Fitting a nanobody to a DUF2218 protein

How does a binder grip a surface that mixes oily and polar chemistry? On this DUF2218 domain-containing protein from Maritalea, a leucine lies among asparagines on the strands, while the nearby tail mixes phenylalanines with acidic residues. Covering the oily groups pays, but burying a polar group without a partner has a cost.

The target sequence: MKRSTAIFKTEKGERYLGQLVKHFAHKIDAAYEGDKGYIKFEFGTVNLNADHQGLNMLIDALDQEALDRTKKVTENHLVRFAFREELESLDWEDFSFNA

The starting nanobody: EVQLVESGGGLVQPGGSLRLSCAASGGRISNSVMGWFRQAPGKEREFVAAIFIIFGTPAYADSVKGRFTISADNSKNTAYLQMNSLKPEDTAVYYCAKIYRGGRKDWGQGTLVTVSS

Co-folded model of the target and the binder:
């Protein structure tokens, strides 16, 4: 299992969370309630949490290829939705739990 | 840099339970990735469990899945490791860690857990 996190710093975190989930919910198991949500792609899952700093994202994927696909799909859509805030990319932090 | 103090280690019989605590000071853990690692005599330090506190999402080493539970209490600035169905193979010094970007960690001092008859 591979994991990665990012935050989009913004005052509109809950708005972007809803927009992102609603975009995928027609074909994919995705839902949100208030400041929390998820999107379950076949290749990976995005967990979403909006707080005062912005939109926090955690990806769970089975391998590196799936992790990279999930990052790309999530980032590309968020960049498009957040064009007014000049978002160009997310700073993903991958986690390996080696000591 | 956050300071971490583990407690709750001790001697327990096989099949028993222990709850480890990791009290943090010098910073909040509410936006952190917190973890537990262990080091048995003659072995390298190994991963046990981690929690992405914002999400409440845990990760576990295969050897402890179903037996150990990681959690956090933000109001107490403390992470926990509930260890059930303990085996002699779980004998180790257990270390709490705050896990940073790039894999850097702030470590606690460790607490000894001995599982023996």

Numbering runs sequentially along each chain, with no antibody scheme. All structures and outcomes here are computed, and none has been tested by experiment.

At the start, the binder's CDR2 loop lays F52 across target R3, T5, L58, F95 and F97, and sets I54 and F55 against the strands around N49 and N56. CDR3 and the framework meet the tail, from D91 to A99. Each step mutates the binder's best design so far, which we call the baseline.

Step 1 combines I54L and R101H. With these mutations, the complex is predicted to form more readily. In CDR2, leucine touches target N49 and N56 as isoleucine did. In CDR3, histidine gives up arginine's salt bridge to target D91 and hydrogen bond to the E93 backbone, and rests against E93 and F95. Binder G102 trades its hydrogen bond with E93 for a backbone pairing with D94, and F37 reaches target F97. The salt bridge appears dispensable, though neither mutation can claim the gain alone. Both enter the baseline.

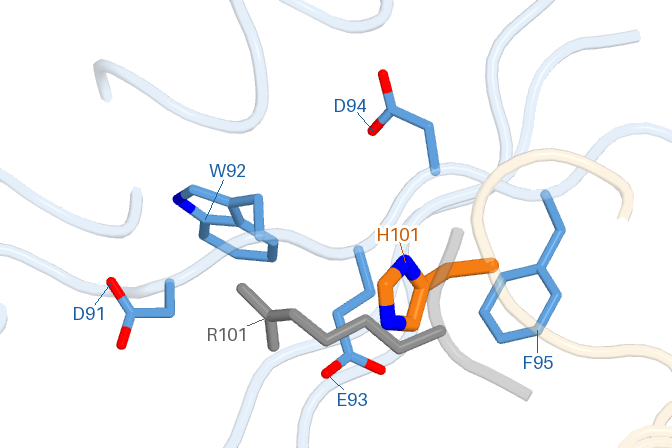
R101H near target D91, E93 and F95, with the old side chain gray, the new one orange and target residues blue. The close-ups each come from a single predicted structure, whose polar contacts are dashed; only those that persist from model to model count as bonds in the text.

Step 2 tries A50R and F55Y, both in CDR2. This variant is predicted to bind far worse, and no reliable pose emerges. In the baseline, A50 sits against target F97, and F55 lies over N47, N49, N56, M57 and L58. A long, charged arginine may not fit beside F97, but the tyrosine's added hydroxyl could also contribute. We discard both.

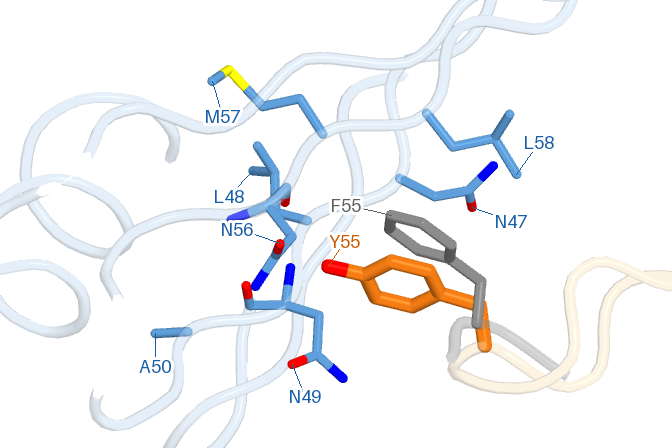
F55Y near target N47, N49, N56 and L58, with the variant laid onto the earlier design's pose.

Step 3 tests H101P on the target: a predicted improvement. Proline touches target E93 and F95 just as histidine did, so the contacts do not explain the gain. Its ring restricts the backbone, which may hold CDR3 in a shape that suits the tail. P101 joins the baseline.

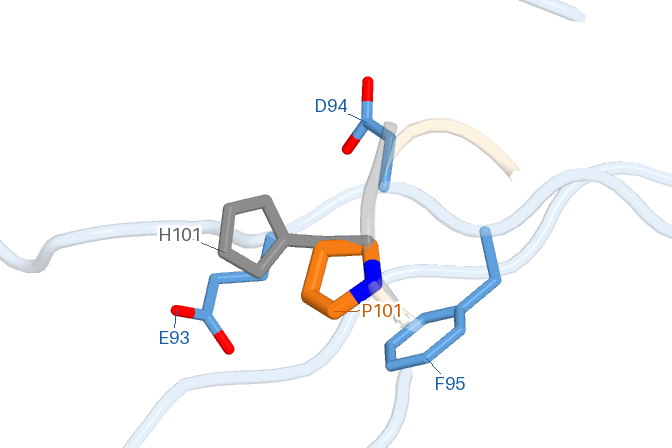
H101P beside target E93, D94 and F95.

Step 4 brings F55R and G103S. Applied to the baseline, they strongly disfavor binding in the prediction. Arginine forms a salt bridge with target D51 and a hydrogen bond with N56, but abandons the rest of phenylalanine's patch, including L58. Serine loses glycine's faint touch on target S96. Binder F52 also leaves L58, and L54 leaves N49 and N56. The new polar bonds, including some to target R3, apparently cannot repay the lost packing. The baseline stands.

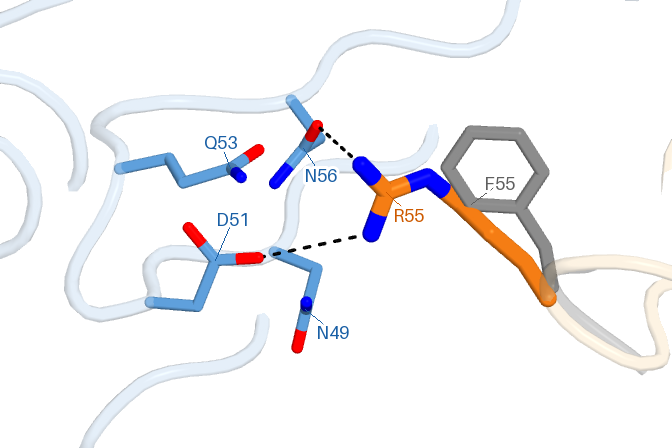
F55R near target N49, D51 and N56, with the old binder laid onto the new pose.

Step 5 is F52E alone. The predicted outcome is a large loss of binding, with no dependable pose. Phenylalanine spanned the target's strands and tail, touching L58, F95 and F97. Glutamate might seem a partner for nearby R3, but it probably puts a charge where those oily groups need a nonpolar cover. F52 stays.

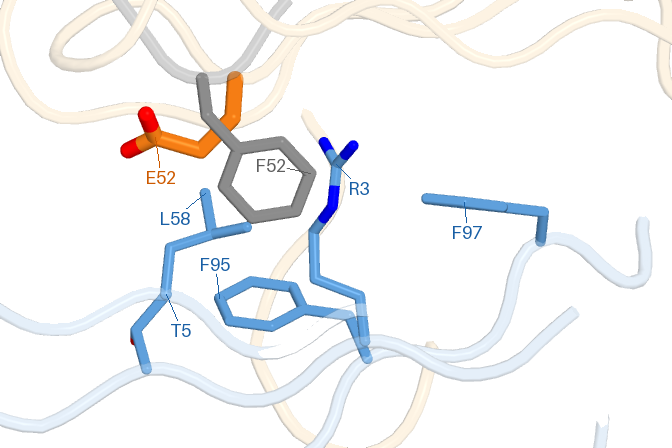
F52E among target R3, T5, L58, F95 and F97.

Step 6 pairs L54Q with P101M. If the binder takes both, the complex is expected to form much less readily. Glutamine hydrogen-bonds to target D51 and still touches N56, but loses leucine's contact with N49. Methionine keeps proline's partners, E93 and F95, while binder A59 slips off target F97. Looser packing at 54 or a freer backbone at 101 could be responsible. Neither is kept.

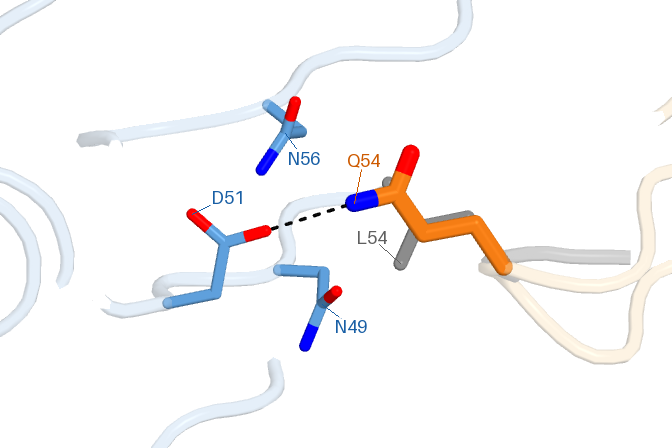
L54Q near target N49, D51 and N56.

Step 7 tries F52Y and Y100D. The variant binds far worse, according to the prediction. Tyrosine keeps target T5 and L58 but loses R3, F95 and F97, and binder A59 again leaves F97. In CDR3, aspartate only grazes target F95, as Y100 did. The contacts suggest that a hydroxyl fits poorly at 52, although a new negative charge near the acidic tail may also hurt. Both are dropped.

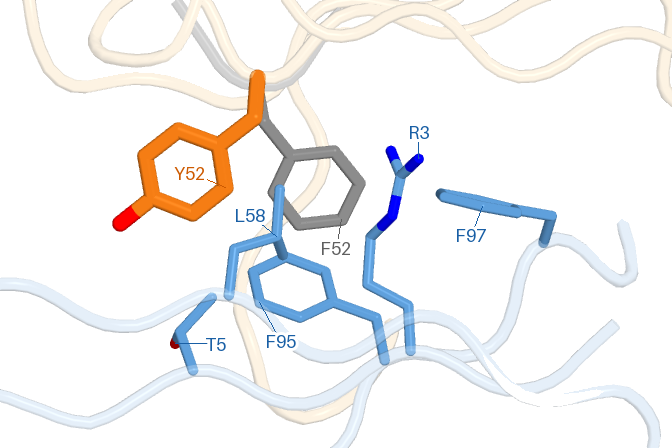
F52Y among target R3, T5, L58, F95 and F97.

Step 8 tests F52M with A59V: a large predicted impairment. Methionine keeps most of phenylalanine's partners but misses target F97. Valine, further along CDR2, also leaves F97 and touches M1 and R3, while binder L54 loses N49. Both changes are nonpolar, so the trouble seems to lie in shape and in uncovering F97. The baseline is unchanged.

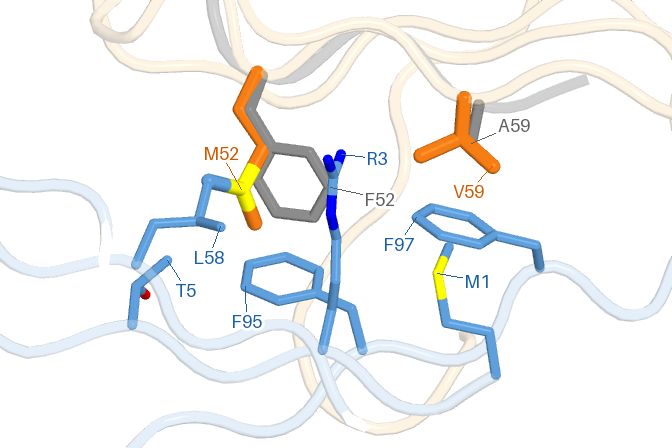
F52M and A59V with target M1, R3, L58, F95 and F97.

Step 9 makes V33I in CDR1 and returns to isoleucine with L54I. Together they are predicted to disfavor binding strongly. I33 touches target F95 as valine did, while I54 keeps N49 but loses N56, and binder A59 loses F97. The contact changes look small for such a drop, and we cannot tell which mutation matters more. We keep V33 and L54.

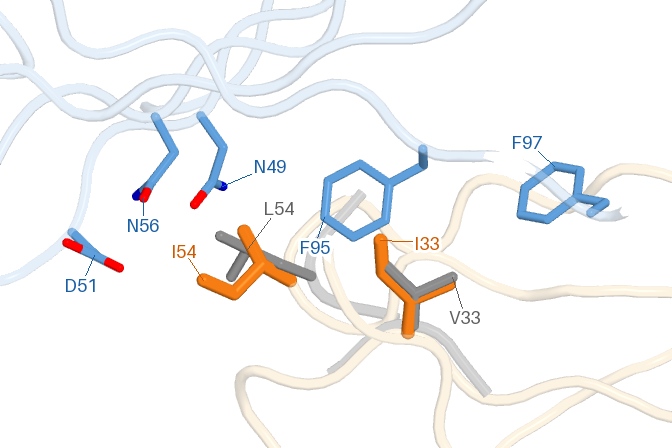
L54I and V33I with target N49, N56, F95 and F97.

Step 10 combines F52E and F55S. The computed outcome is a large loss of binding, without a credible pose. Both rings that covered target L58 give way to polar side chains. Since F52E did comparable damage alone, this says little about serine at 55. Neither goes forward.

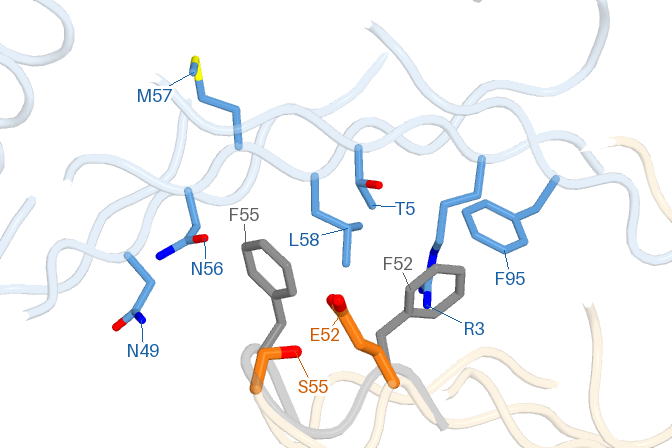
F55S and F52E with target R3, N49, N56, L58 and F95.

Step 11 introduces N31R and T57V. With this pair, the complex is predicted to form more readily. In CDR1, asparagine only brushed target Q53, whereas arginine packs against it, hydrogen-bonds to Q53 and N56, and makes a salt bridge with D51. In CDR2, valine replaces threonine's hydroxyl with a methyl, keeping target L58 and adding N47. Binder L54 gains a hydrogen bond to the N49 backbone, though F55 loses L48.

Unlike the arginine in step 4, this one reaches D51 with both CDR2 phenylalanines still seated. That plausibly helps, but the credit belongs to the pair, and both enter the baseline.

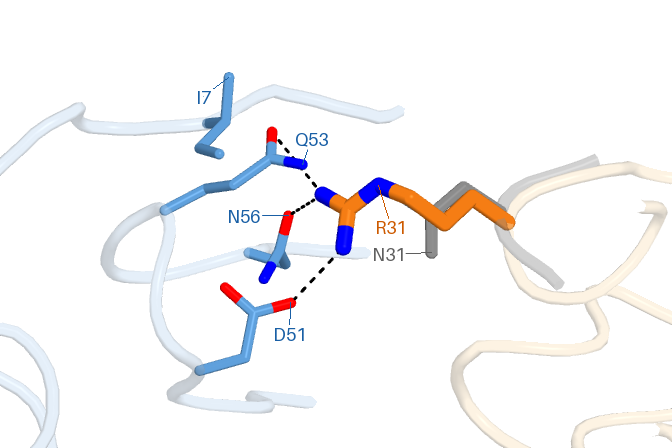
N31R near target D51, Q53 and N56.

Step 12 is V33Y. This variant is predicted to bind worse. Tyrosine keeps valine's current contacts with target F95 and F97 and adds R3, but binder F52 loses R3 and F97, and L54 loses its hydrogen bond. The larger ring seems to compete with F52 for space. Valine remains.

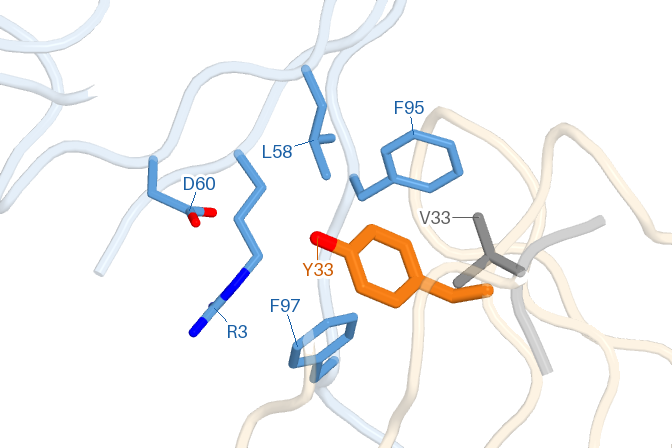
V33Y near target R3, L58, F95 and F97.

Step 13 tests F55H: a wash, as modelled. Histidine still lies against target N49, N56, M57 and L58. It loses N47 and hydrogen-bonds to N49, while binder L54 loses its own bond there. A flat ring of similar size appears to be enough, even a polar one. With nothing gained, the baseline keeps F55.

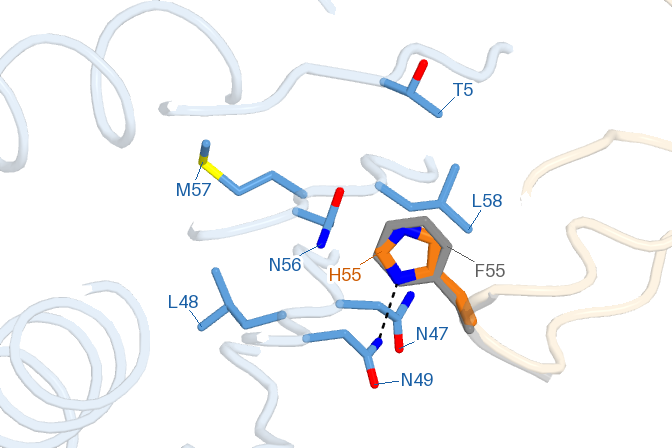
F55H against target N47, N49, N56, M57 and L58.

Step 14 applies Y100N to the baseline, and the prediction is about neutral for binding. Either side chain makes only glancing contact with target F95, and a new hydrogen bond from binder K105 to the S96 backbone brings no clear benefit. The ring at 100 seems unnecessary, though that does not show that the aspartate of step 7 is harmless. Y100 stays.

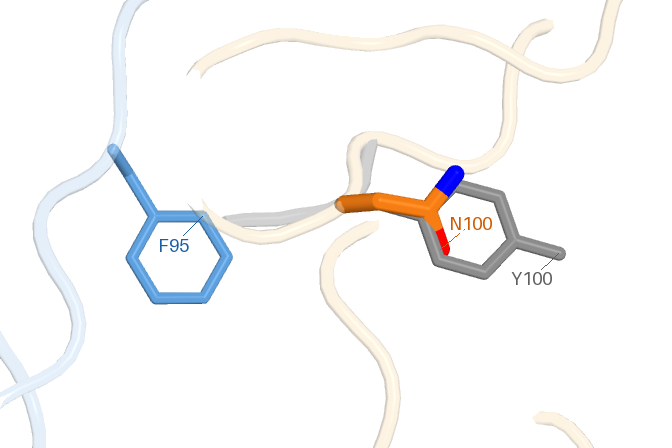
Y100N beside target F95.

Step 15 pairs F52S with L54I. The predicted outcome is a loss of binding. Serine hydrogen-bonds to target R3 but gives up all of phenylalanine's packing. Isoleucine still touches N49 and N56 without leucine's hydrogen bond, and binder R31 loses its bond to Q53. Binder V57 and P58 gain hydrogen bonds involving R3, which may help explain why this drop is milder than those of earlier variants at 52. We keep neither.

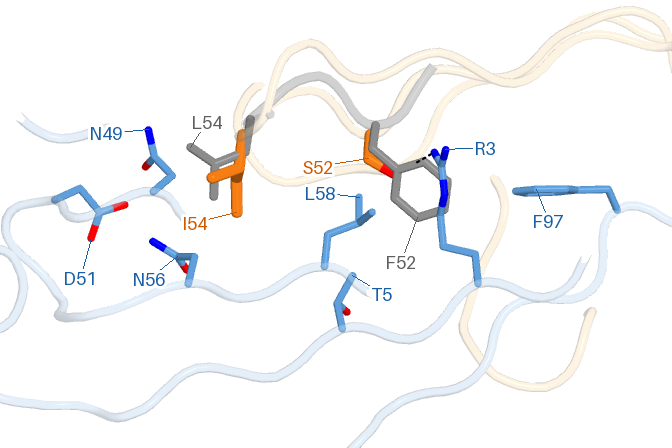
F52S and L54I with target R3, N49, N56, L58 and F97.

Step 16 tries A50R with F52I. If the binder takes these, the complex is expected to form much less readily, and no convincing pose is found. Both original residues touched target F97. Arginine may crowd it, and branched isoleucine may lack the reach of the flat ring, but their effects cannot be separated. The baseline holds.

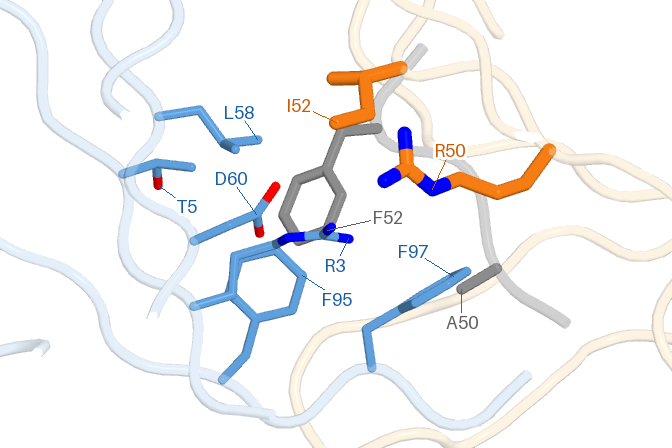
F52I and A50R with target R3, L58, F95 and F97.

Step 17 combines A50I and F55Q. The variant is predicted to bind far worse. Isoleucine still touches target F97, but glutamine retains only L58 from phenylalanine's patch, and binder L54 loses N49 altogether. Given that histidine was tolerated, the missing ring is a likelier problem than polarity, though extra bulk at 50 may contribute. Both are set aside.

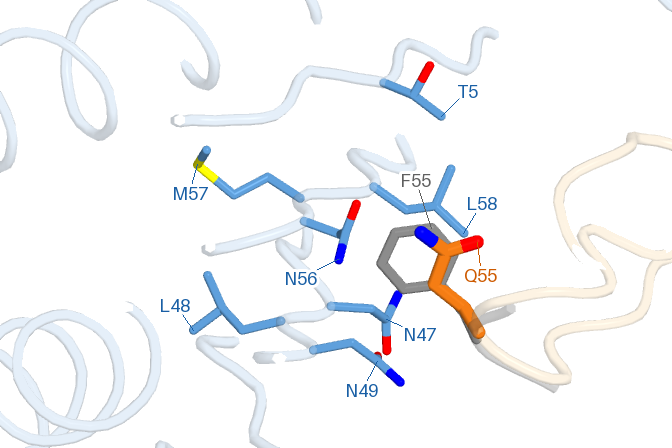
F55Q near target N47, N49, N56 and L58.

The best design overall is the baseline from step 11, carrying N31R, I54L, T57V and R101P. It is predicted to bind far better than the starting nanobody, with a confidently modelled interface.

The final sequence: EVQLVESGGGLVQPGGSLRLSCAASGGRISRSVMGWFRQAPGKEREFVAAIFILFGVPAYADSVKGRFTISADNSKNTAYLQMNSLKPEDTAVYYCAKIYPGGRKDWGQGTLVTVSS

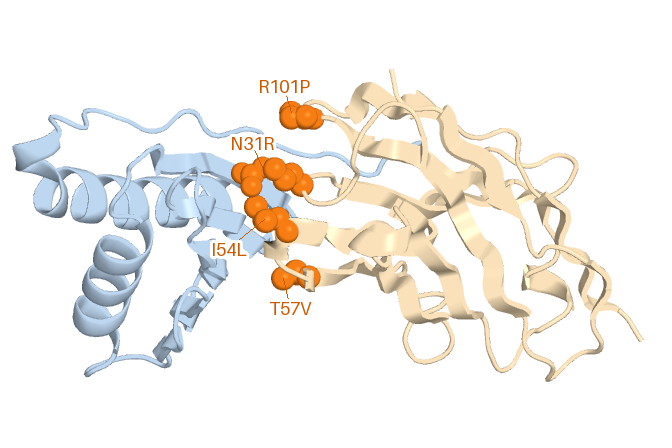
The final complex, with the target pale blue, the binder pale orange and side chains that differ from the start as orange spheres.

For this target, the predictions favor a nonpolar center with polar bonds at its edge. Phenylalanine at binder position 52 links target L58 to F95 and F97, and every variant replacing it fares worse, though only glutamate is tested alone. Position 55 appears to need a compact flat ring, phenylalanine or histidine, over target N49, N56 and L58. Small V33, A50 and A59 fit around the tail's phenylalanines, supported by F37, F47 and I99.

Around that center, the favored design has leucine at 54 against target N49 and N56, valine at 57 against N47 and L58, and arginine at 31 reaching D51, Q53 and N56. Proline is preferred at 101, beside target E93 and F95, while 100 accepts tyrosine or asparagine. The predictions argue against charge at 52, against added bulk at 33 and probably at 50, and against trading broad packing for a salt bridge or hydrogen bond.